Scientist: The target is a SMODS and SLOG-associating 2TM effector domain-containing protein from Gammaproteobacteria.

Target sequence: MYQTRYWNLLKELKAQVAYLHGYAARDELYDKAVNIFLGLTSSVSIAGWAIWTEYQLVWACIIAASQVVTAIKPFFPFNQRLKVVSELNNHIQSIFLETERGWFKVSEGQLSEEEIHNETVKLKDRVLSAERATLNGVILPRKLDLKKSSEASADEYFTINYLS

Starting minibinder: RRIIIKIIIKKIKEILETIEEIIFLTQIVALLKVIKTQLKKELKKTKKKKEKKKITTEITTVEKAIQTLEIDIKKEKEEVIETIKELIEE

The two are predicted to dock like this:
């Protein structure tokens, strides 16, 4: 009973590490795409095209849109969210490694059911503490595609490392 | 009761944030597509090999950004639909 609950925690932590990693990568991509757009609209070549091309109105609209995007960008802080998620993921990775290290004792029968329960609760409390310390009220919208891929990644990890 | 209301409010907040992301990213894709079209037109006018290579690199960068964003926007829309379905079933 409690050995299975410890193992489920170990699997959940690995899945959470993969989930947060994918979340950070997606936010990094969004920030990069915005910066690509802004970098191109501020280019001397595009400014020259806005003056000299037959599509002068289109380029003027693009430049005006870039000013709107620049003004709005601080309200979509993908870079700030990236930092929060990355920090949380570092904490969860550390907790995962500790949990995996402890699995040896649990799987070898070195701990009583009460000891396994206490370790499981202790590790869950550390996860909750890490979330409170890093998220600080930030809303992370659920991303089901990342959840599914992270669970698949975790299953692969345990298949390779724990099953013959 | 109060727990159910809190769950519903949380899901609504997540939907709104996801919709705001979808709207913003969709506008970025539209702007990138316009820029791509103009870069292709400028490529046809450019004779210098060095400048052609620069414009081609910029087009490739924009194309990759568009492709990746369109995939992620589709996933974001599916997330909104799934969250709405969960709200209706409750």
């Amino acid at each position: 009973m409690y050995q299975t609950r410890y193992w489920n925690l170990l699997k959940e932590l690995k899945a959470q590490v993969a989930y947060l990693h994918g979340y950070a990568a997606r936010d990094e991509l969004y920030d990069k795409a915005v910066n690509i757009f802004l970098g191109l609209t501020s280019s001397v070549s595009i400014a020259g095209w806005a003056i000299w091309t037959e599509y002068q109105l289109v380029w003027a609209c693009i430049i005006a849109a870039s000013q709107v995007v620049t003004a709005i960008k601080p309200f979509f802080p993908f870079n700030q969210r990236l930092k929060v998620v990355s920090e949380l993921n570092n904490h969860i990775q550390s907790i995962f490694l500790e949990t995996e290290r402890g699995w040896f004792k649990v799987s070898e029968g070195q701990l009583s059911e009460e000891e396994i329960h206490n370790e499981t609760v202790k590790l869950k409390d550390r996860v909750l503490s890490a979330e409170r310390a890093t998220l600080n009220g930030v809303i992370l919208p659920r991303k089901l595609d990342l959840k599914k891929s992270s669970e698949a990644s975790a299953d692969e990890y345990f298949t390779i490392n724990y099953l013959s | 009761r109060r727990i159910i209301i809190k769950i519903i409010i949380k899901k609504i907040k997540e939907i709104l944030e996801t919709i705001e992301e979808i709207i913003f990213l969709t506008q970025i894709v539209a702007l990138l597509k316009v820029i791509k079209t103009q870069l292709k037109k400028e490529l046809k006018k450019t004779k210098k090999k060095k400048e052609k290579k620069k414009i081609t690199t910029e087009i490739t960068t924009v194309e990759k950004a568009i492709q990746t964003l369109e995939i992620d926007i589709k996933k974001e829309k599916e997330e909104v639909i799934e969250t709405i379905k969960e709200l209706i079933e409750e």

All structures and outcomes here are computed rather than measured, and real binding may differ.

Does the L25W mutant represent an improvement in binding?

Colleague: No, a large predicted regression. The binder's Leu25, in helix 1, rests against the target's Tyr30. With tryptophan there is no reliable bound arrangement, perhaps because the bulky ring crowds the interface.

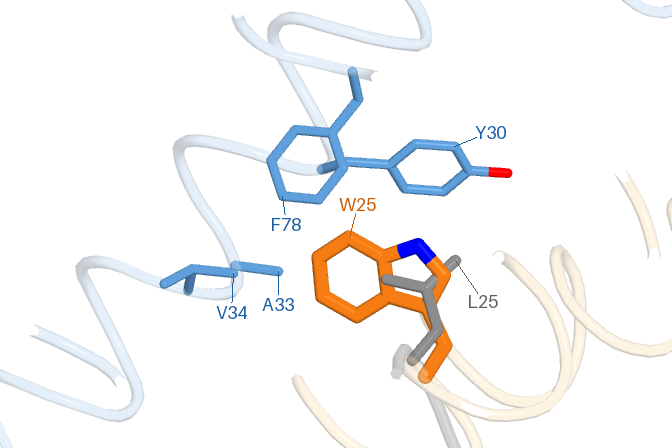
L25W near target Tyr30 and Phe78, with the old side chain gray, the new one orange and target residues blue. Here and below, any dashes link polar atoms that lie close in one sampled model; a bond that most other predictions lack is treated as absent in the text.

Scientist: After E14N, does the binder bind more or less avidly?

Colleague: Far less avidly, the model suggests. Glu14 in helix 1 lies against the target's Pro141, and the mutant finds no dependable placement. Losing negative charge near the target's Arg142 may matter, though the original contact alone doesn't explain the drop.

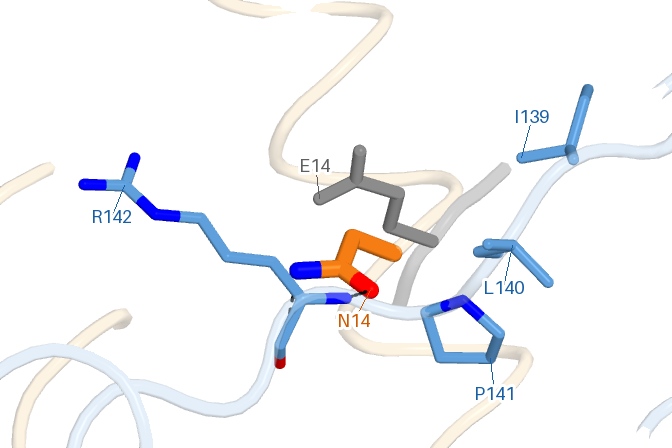
E14N beside target Pro141 and Arg142.

Scientist: Would Q38V/E42W/E76Q/E79M bind weaker or stronger than the parent sequence?

Colleague: Much weaker, by prediction, with no convincing complex. In helix 1, Gln38 and Glu42 hydrogen-bond to the target's Trp59 and Trp49, respectively. In helix 2, Glu76 and Glu79 form salt bridges with its Lys143 and Arg142. Removing these polar pairings is plausibly costly, but no single substitution can be blamed.

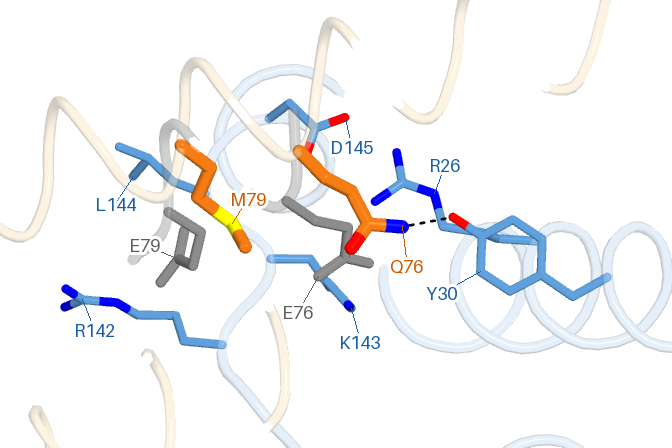
E76Q and E79M near target Tyr30, Arg142 and Lys143.

Scientist: Compared with the parent sequence, has L32R improved binding?

Colleague: No, predicted binding declines sharply. The binder's Leu32 sits against the target's Phe37, and arginine leaves the docking uncertain. A charge is probably unwelcome on this nonpolar patch.

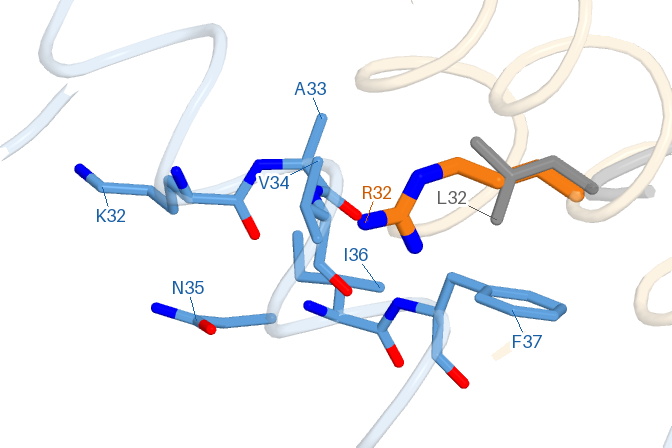
L32R laid onto the parent's pose, near target Ala33, Ile36 and Phe37.

Scientist: Is L16K a gain-of-affinity substitution?

Colleague: Yes, predicted affinity improves, so this becomes the parent sequence. Neither leucine nor lysine at this helix 1 position touches the target consistently, so contacts don't explain the gain.

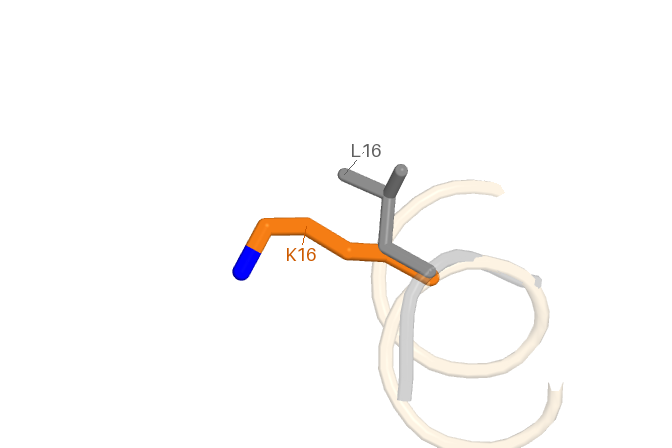
L16K, with no target residue close enough to draw.

Scientist: Does E14P/E21R/I35S/K75M raise binding?

Colleague: It doesn't; computed binding falls steeply, and no clear pose emerges. The binder's Glu21 pairs with the target's Arg81 and Lys143, which arginine would likely repel. Proline may disturb helix 1, serine gives up Ile35's nonpolar bulk, and methionine cannot keep Lys75's salt bridge to target Asp145. Any of these could contribute.

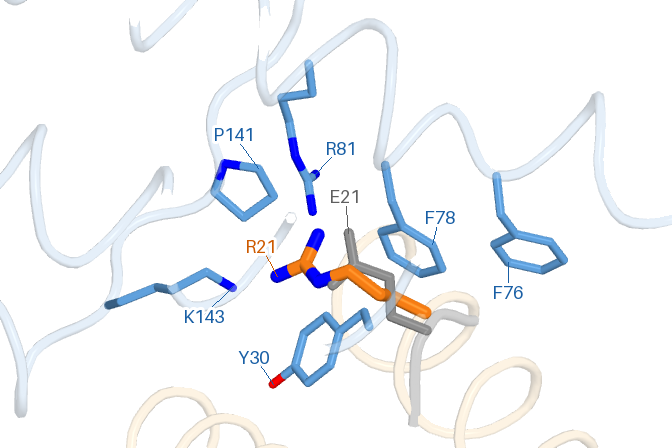
E21R laid onto the parent's pose, near target Phe78, Arg81 and Lys143.

Scientist: Is I35L an improvement?

Colleague: Yes, a predicted improvement, and it is carried forward. The binder's Ile35 touches target Phe37, Leu40 and Ile62. Leucine keeps Leu40 and reaches Trp59 instead of the other two, while the binder's Gln38 picks up Ile62. Branching farther from the backbone may suit this hydrophobic surface better.

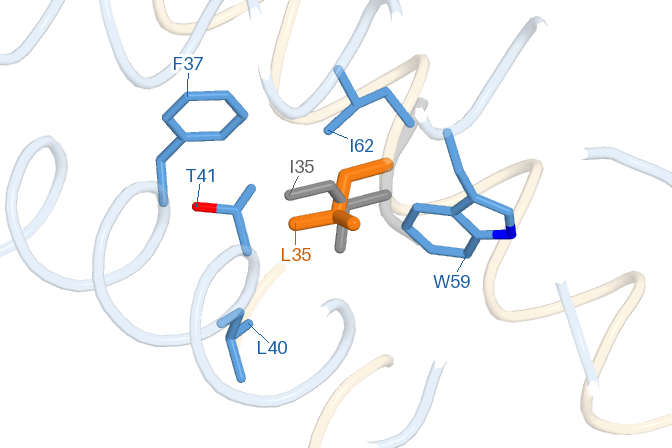
I35L among target Phe37, Leu40, Trp59 and Ile62.

Scientist: With E79H, is binding more or less avid?

Colleague: Much less avid, the prediction says. Histidine still contacts the target's Lys143 and Leu144 and hydrogen-bonds to its backbone, but Glu79's salt bridge to target Arg142 disappears. The binder's Lys13 also loses target Ile139. Negative charge here appears to matter more than simple contact.

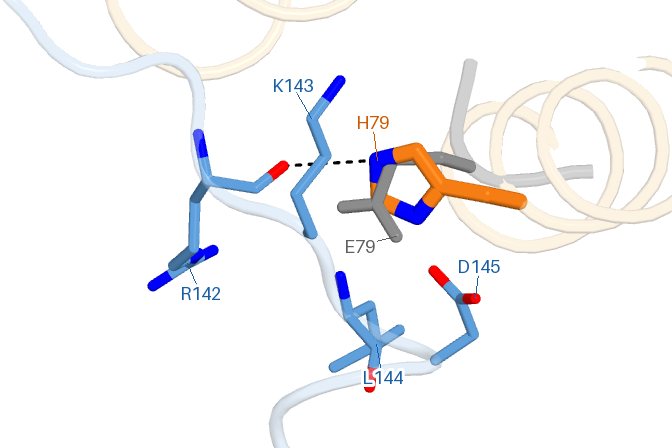
E79H beside target Arg142, Lys143 and Leu144.

Scientist: Would E17F/L31W/L69W/E79M be weaker or stronger?

Colleague: Far weaker in the model, which cannot place it reliably. The binder's Glu17 and Glu79 give up salt bridges to target Arg81 and Arg142. Tryptophans replace Leu31, which meets target Phe37 and Ala65, and Leu69, which meets target Tyr30 and Ala33. Crowding and lost charge are both plausible causes.

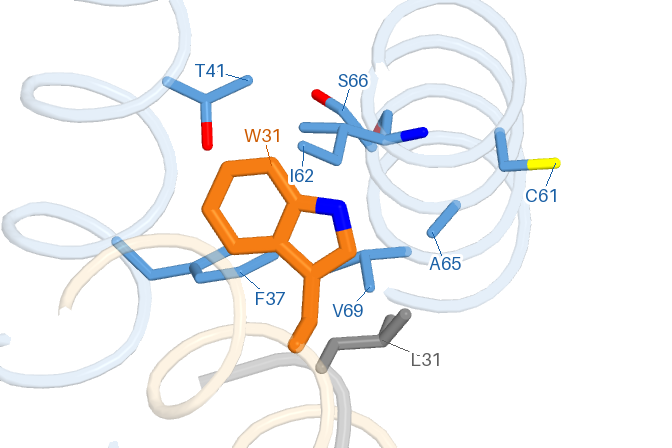
L31W near target Phe37, Ile62 and Ala65.

Scientist: Has L31Y/L35I/K41M/E76L improved on the parent sequence?

Colleague: No, expected binding declines greatly, without a settled pose. The mutant enlarges Leu31, undoes the helpful change at 35 and replaces Lys41, which lies on the target's Tyr55. It also removes Glu76's hydrogen bond to target Tyr30 and salt bridge to Lys143. Their separate effects are unknown.

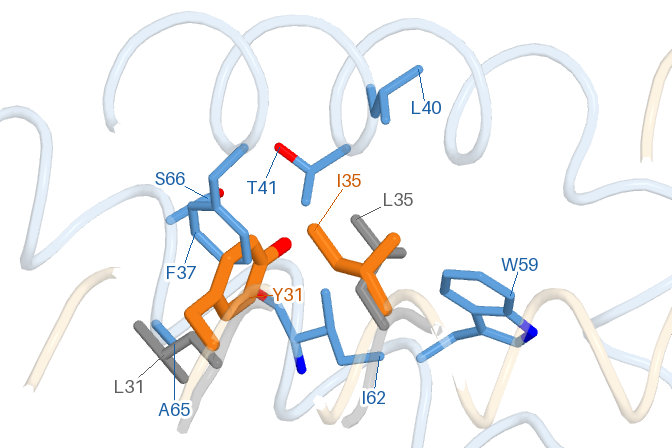
L31Y and L35I laid onto the parent's pose, near target Phe37, Trp59 and Ala65.

Scientist: Does F24I bring a gain in affinity?

Colleague: Yes, modelled affinity improves, and it joins the parent sequence. The binder's Phe24 contacts target Val34, Phe76 and Phe78, whereas isoleucine contacts Phe76 and Pro77. The binder's Leu35 gains target Thr41, though some contacts elsewhere vanish. A smaller side chain may let helix 1 settle more comfortably.

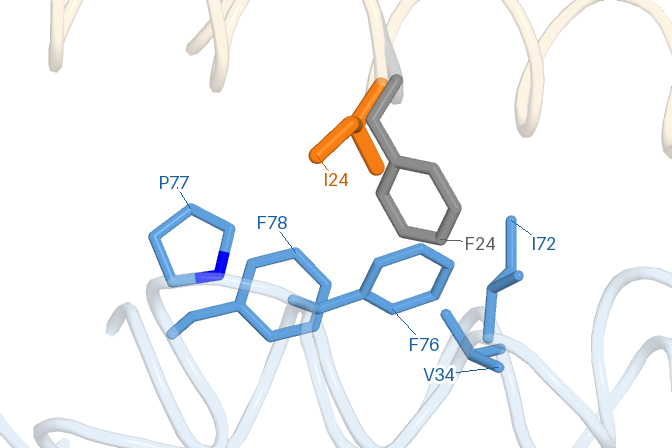
F24I near target Val34, Phe76, Pro77 and Phe78.

Scientist: Does K10V raise binding?

Colleague: It doesn't; predicted binding is flat, and the binder keeps Lys10. Neither side chain makes lasting contact with the target.

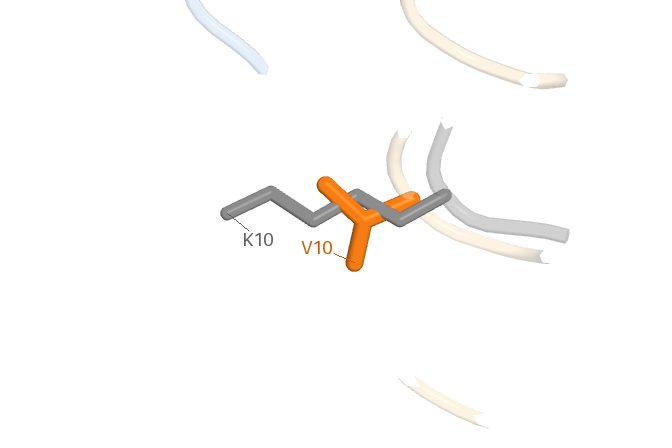
K10V, with no target residue within drawing range.

Scientist: Does E17Q/I28L/D72N/E89A represent an improvement?

Colleague: Yes, a computed improvement, and all four are kept. The binder's Gln17 adds target Pro77 to its Pro141 contact. Leu28 reaches target Ala33 and Phe37 as well as Val34. Asn72 hydrogen-bonds to target Arg26 instead of Tyr30, while position 89 stays out of contact.

Elsewhere, the binder's Glu14 gains a hydrogen bond to the backbone of target Arg142, and Glu76 gains a salt bridge to Arg26, though Lys75 loses its bridge to Asp145. Fuller nonpolar packing and the new polar links may both help, but the credit can't be divided.

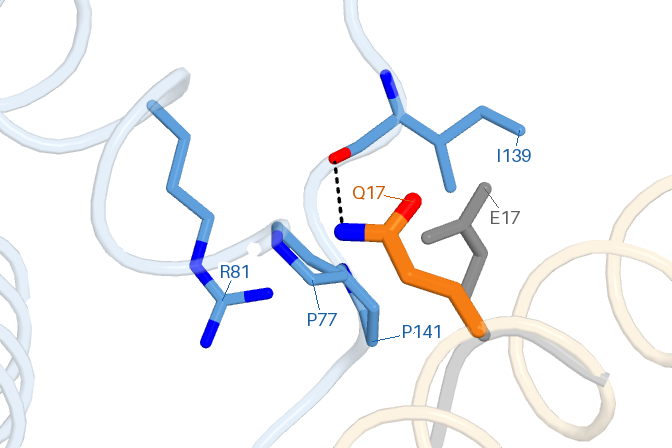
E17Q near target Pro77, Arg81 and Pro141.

Scientist: After E14D/L39T/K45L/E58D, is binding more or less avid?

Colleague: Apparently neither; it looks unchanged in the prediction, so the parent sequence stays. The binder's Asp14 preserves the contacts with target Pro141 and Arg142, consistent with an acid being useful there. Thr39 still meets target Trp49, and Asp58 still meets Leu40. Leu45 gives up lysine's salt bridge to target Glu54 and only grazes Tyr55. The binder's Glu42 gains a hydrogen bond to target Thr53 while Glu76 loses its bridge to Arg26, so gains and losses may cancel.

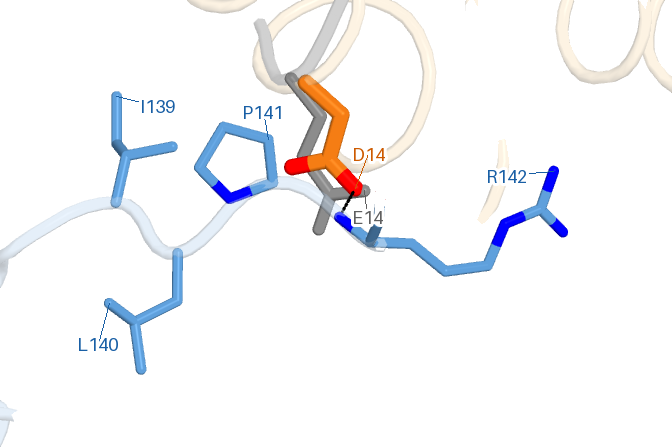
E14D beside target Pro141 and Arg142.

Scientist: Would K75Y bind weaker or stronger?

Colleague: Probably neither; the model rates it roughly equal, and it isn't kept. Tyrosine removes the binder's positive charge near target Arg26 and leans on Asp145, but the binder's Glu76 stops nestling against target Lys143. Relieving that likely repulsion brings no evident net benefit.

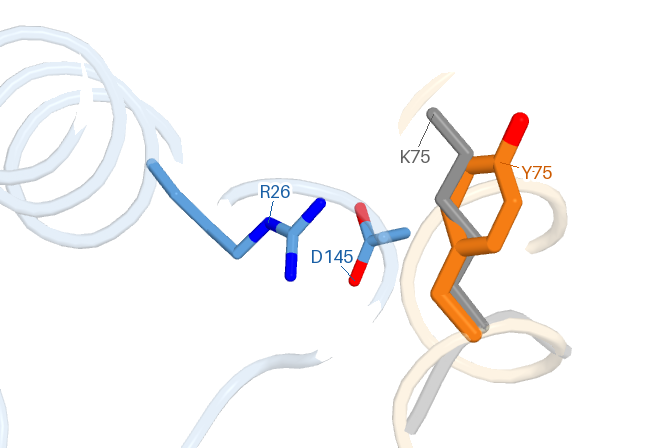
K75Y near target Arg26 and Asp145.

Scientist: Has L32Y improved binding over the parent sequence?

Colleague: No, predicted binding is on a par, so Leu32 stays. Tyrosine keeps target Phe37, adds Ala33 and Ile36, and hydrogen-bonds to the target's backbone, while the binder's Thr61 loses Ile36. Since a large ring fits, arginine's earlier trouble probably comes from charge rather than size.

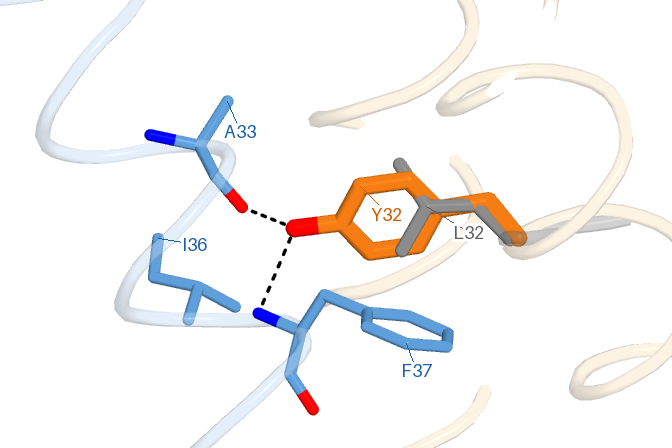
L32Y against target Ala33, Ile36 and Phe37.

Scientist: Which design is best overall, and what does this target want?

Colleague: The best carries L16K/E17Q/F24I/I28L/I35L/D72N/E89A. It is predicted to bind far better than the start, with a confidently modelled interface.

Final sequence: RRIIIKIIIKKIKEIKQTIEEIIILTQLVALLKVLKTQLKKELKKTKKKKEKKKITTEITTVEKAIQTLEINIKKEKEEVIETIKELIAE

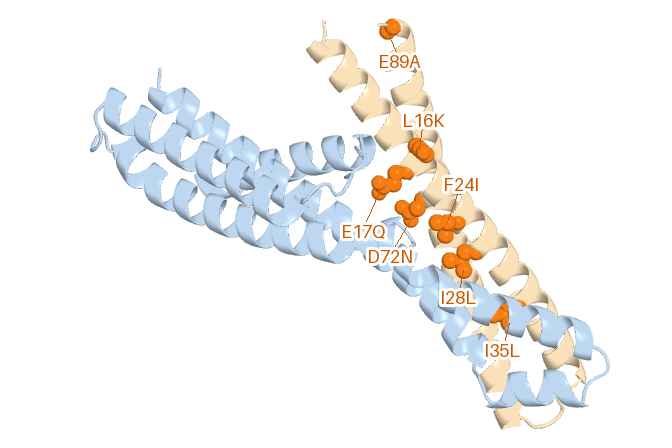
The final complex, target pale blue and binder pale orange, with side chains that differ from the start as orange spheres.

The predictions favor medium-sized aliphatic side chains along helix 1: isoleucine at 24 and leucine at 25, 28, 31, 32 and 35. These cover the target's hydrophobic surface, including Tyr30, Phe37, Trp59, Phe76 and Phe78. Binder Leu69 adds packing from helix 2, and Gln38 and Glu42 meet the target's tryptophans.

They also favor acids at binder positions 14, 21, 76 and 79, around the target's Arg26, Arg81, Arg142 and Lys143. Single substitutions support this at 14 and 79, while 21 and 76 are tested only in combinations. Neutral amides at 17 and 72 are compatible with good predicted binding, and positions 10 and 75 show some tolerance.

The predictions argue against tryptophan at 25, arginine at 32 and removing the charge at 14 or 79, and less certainly against large aromatics at 31.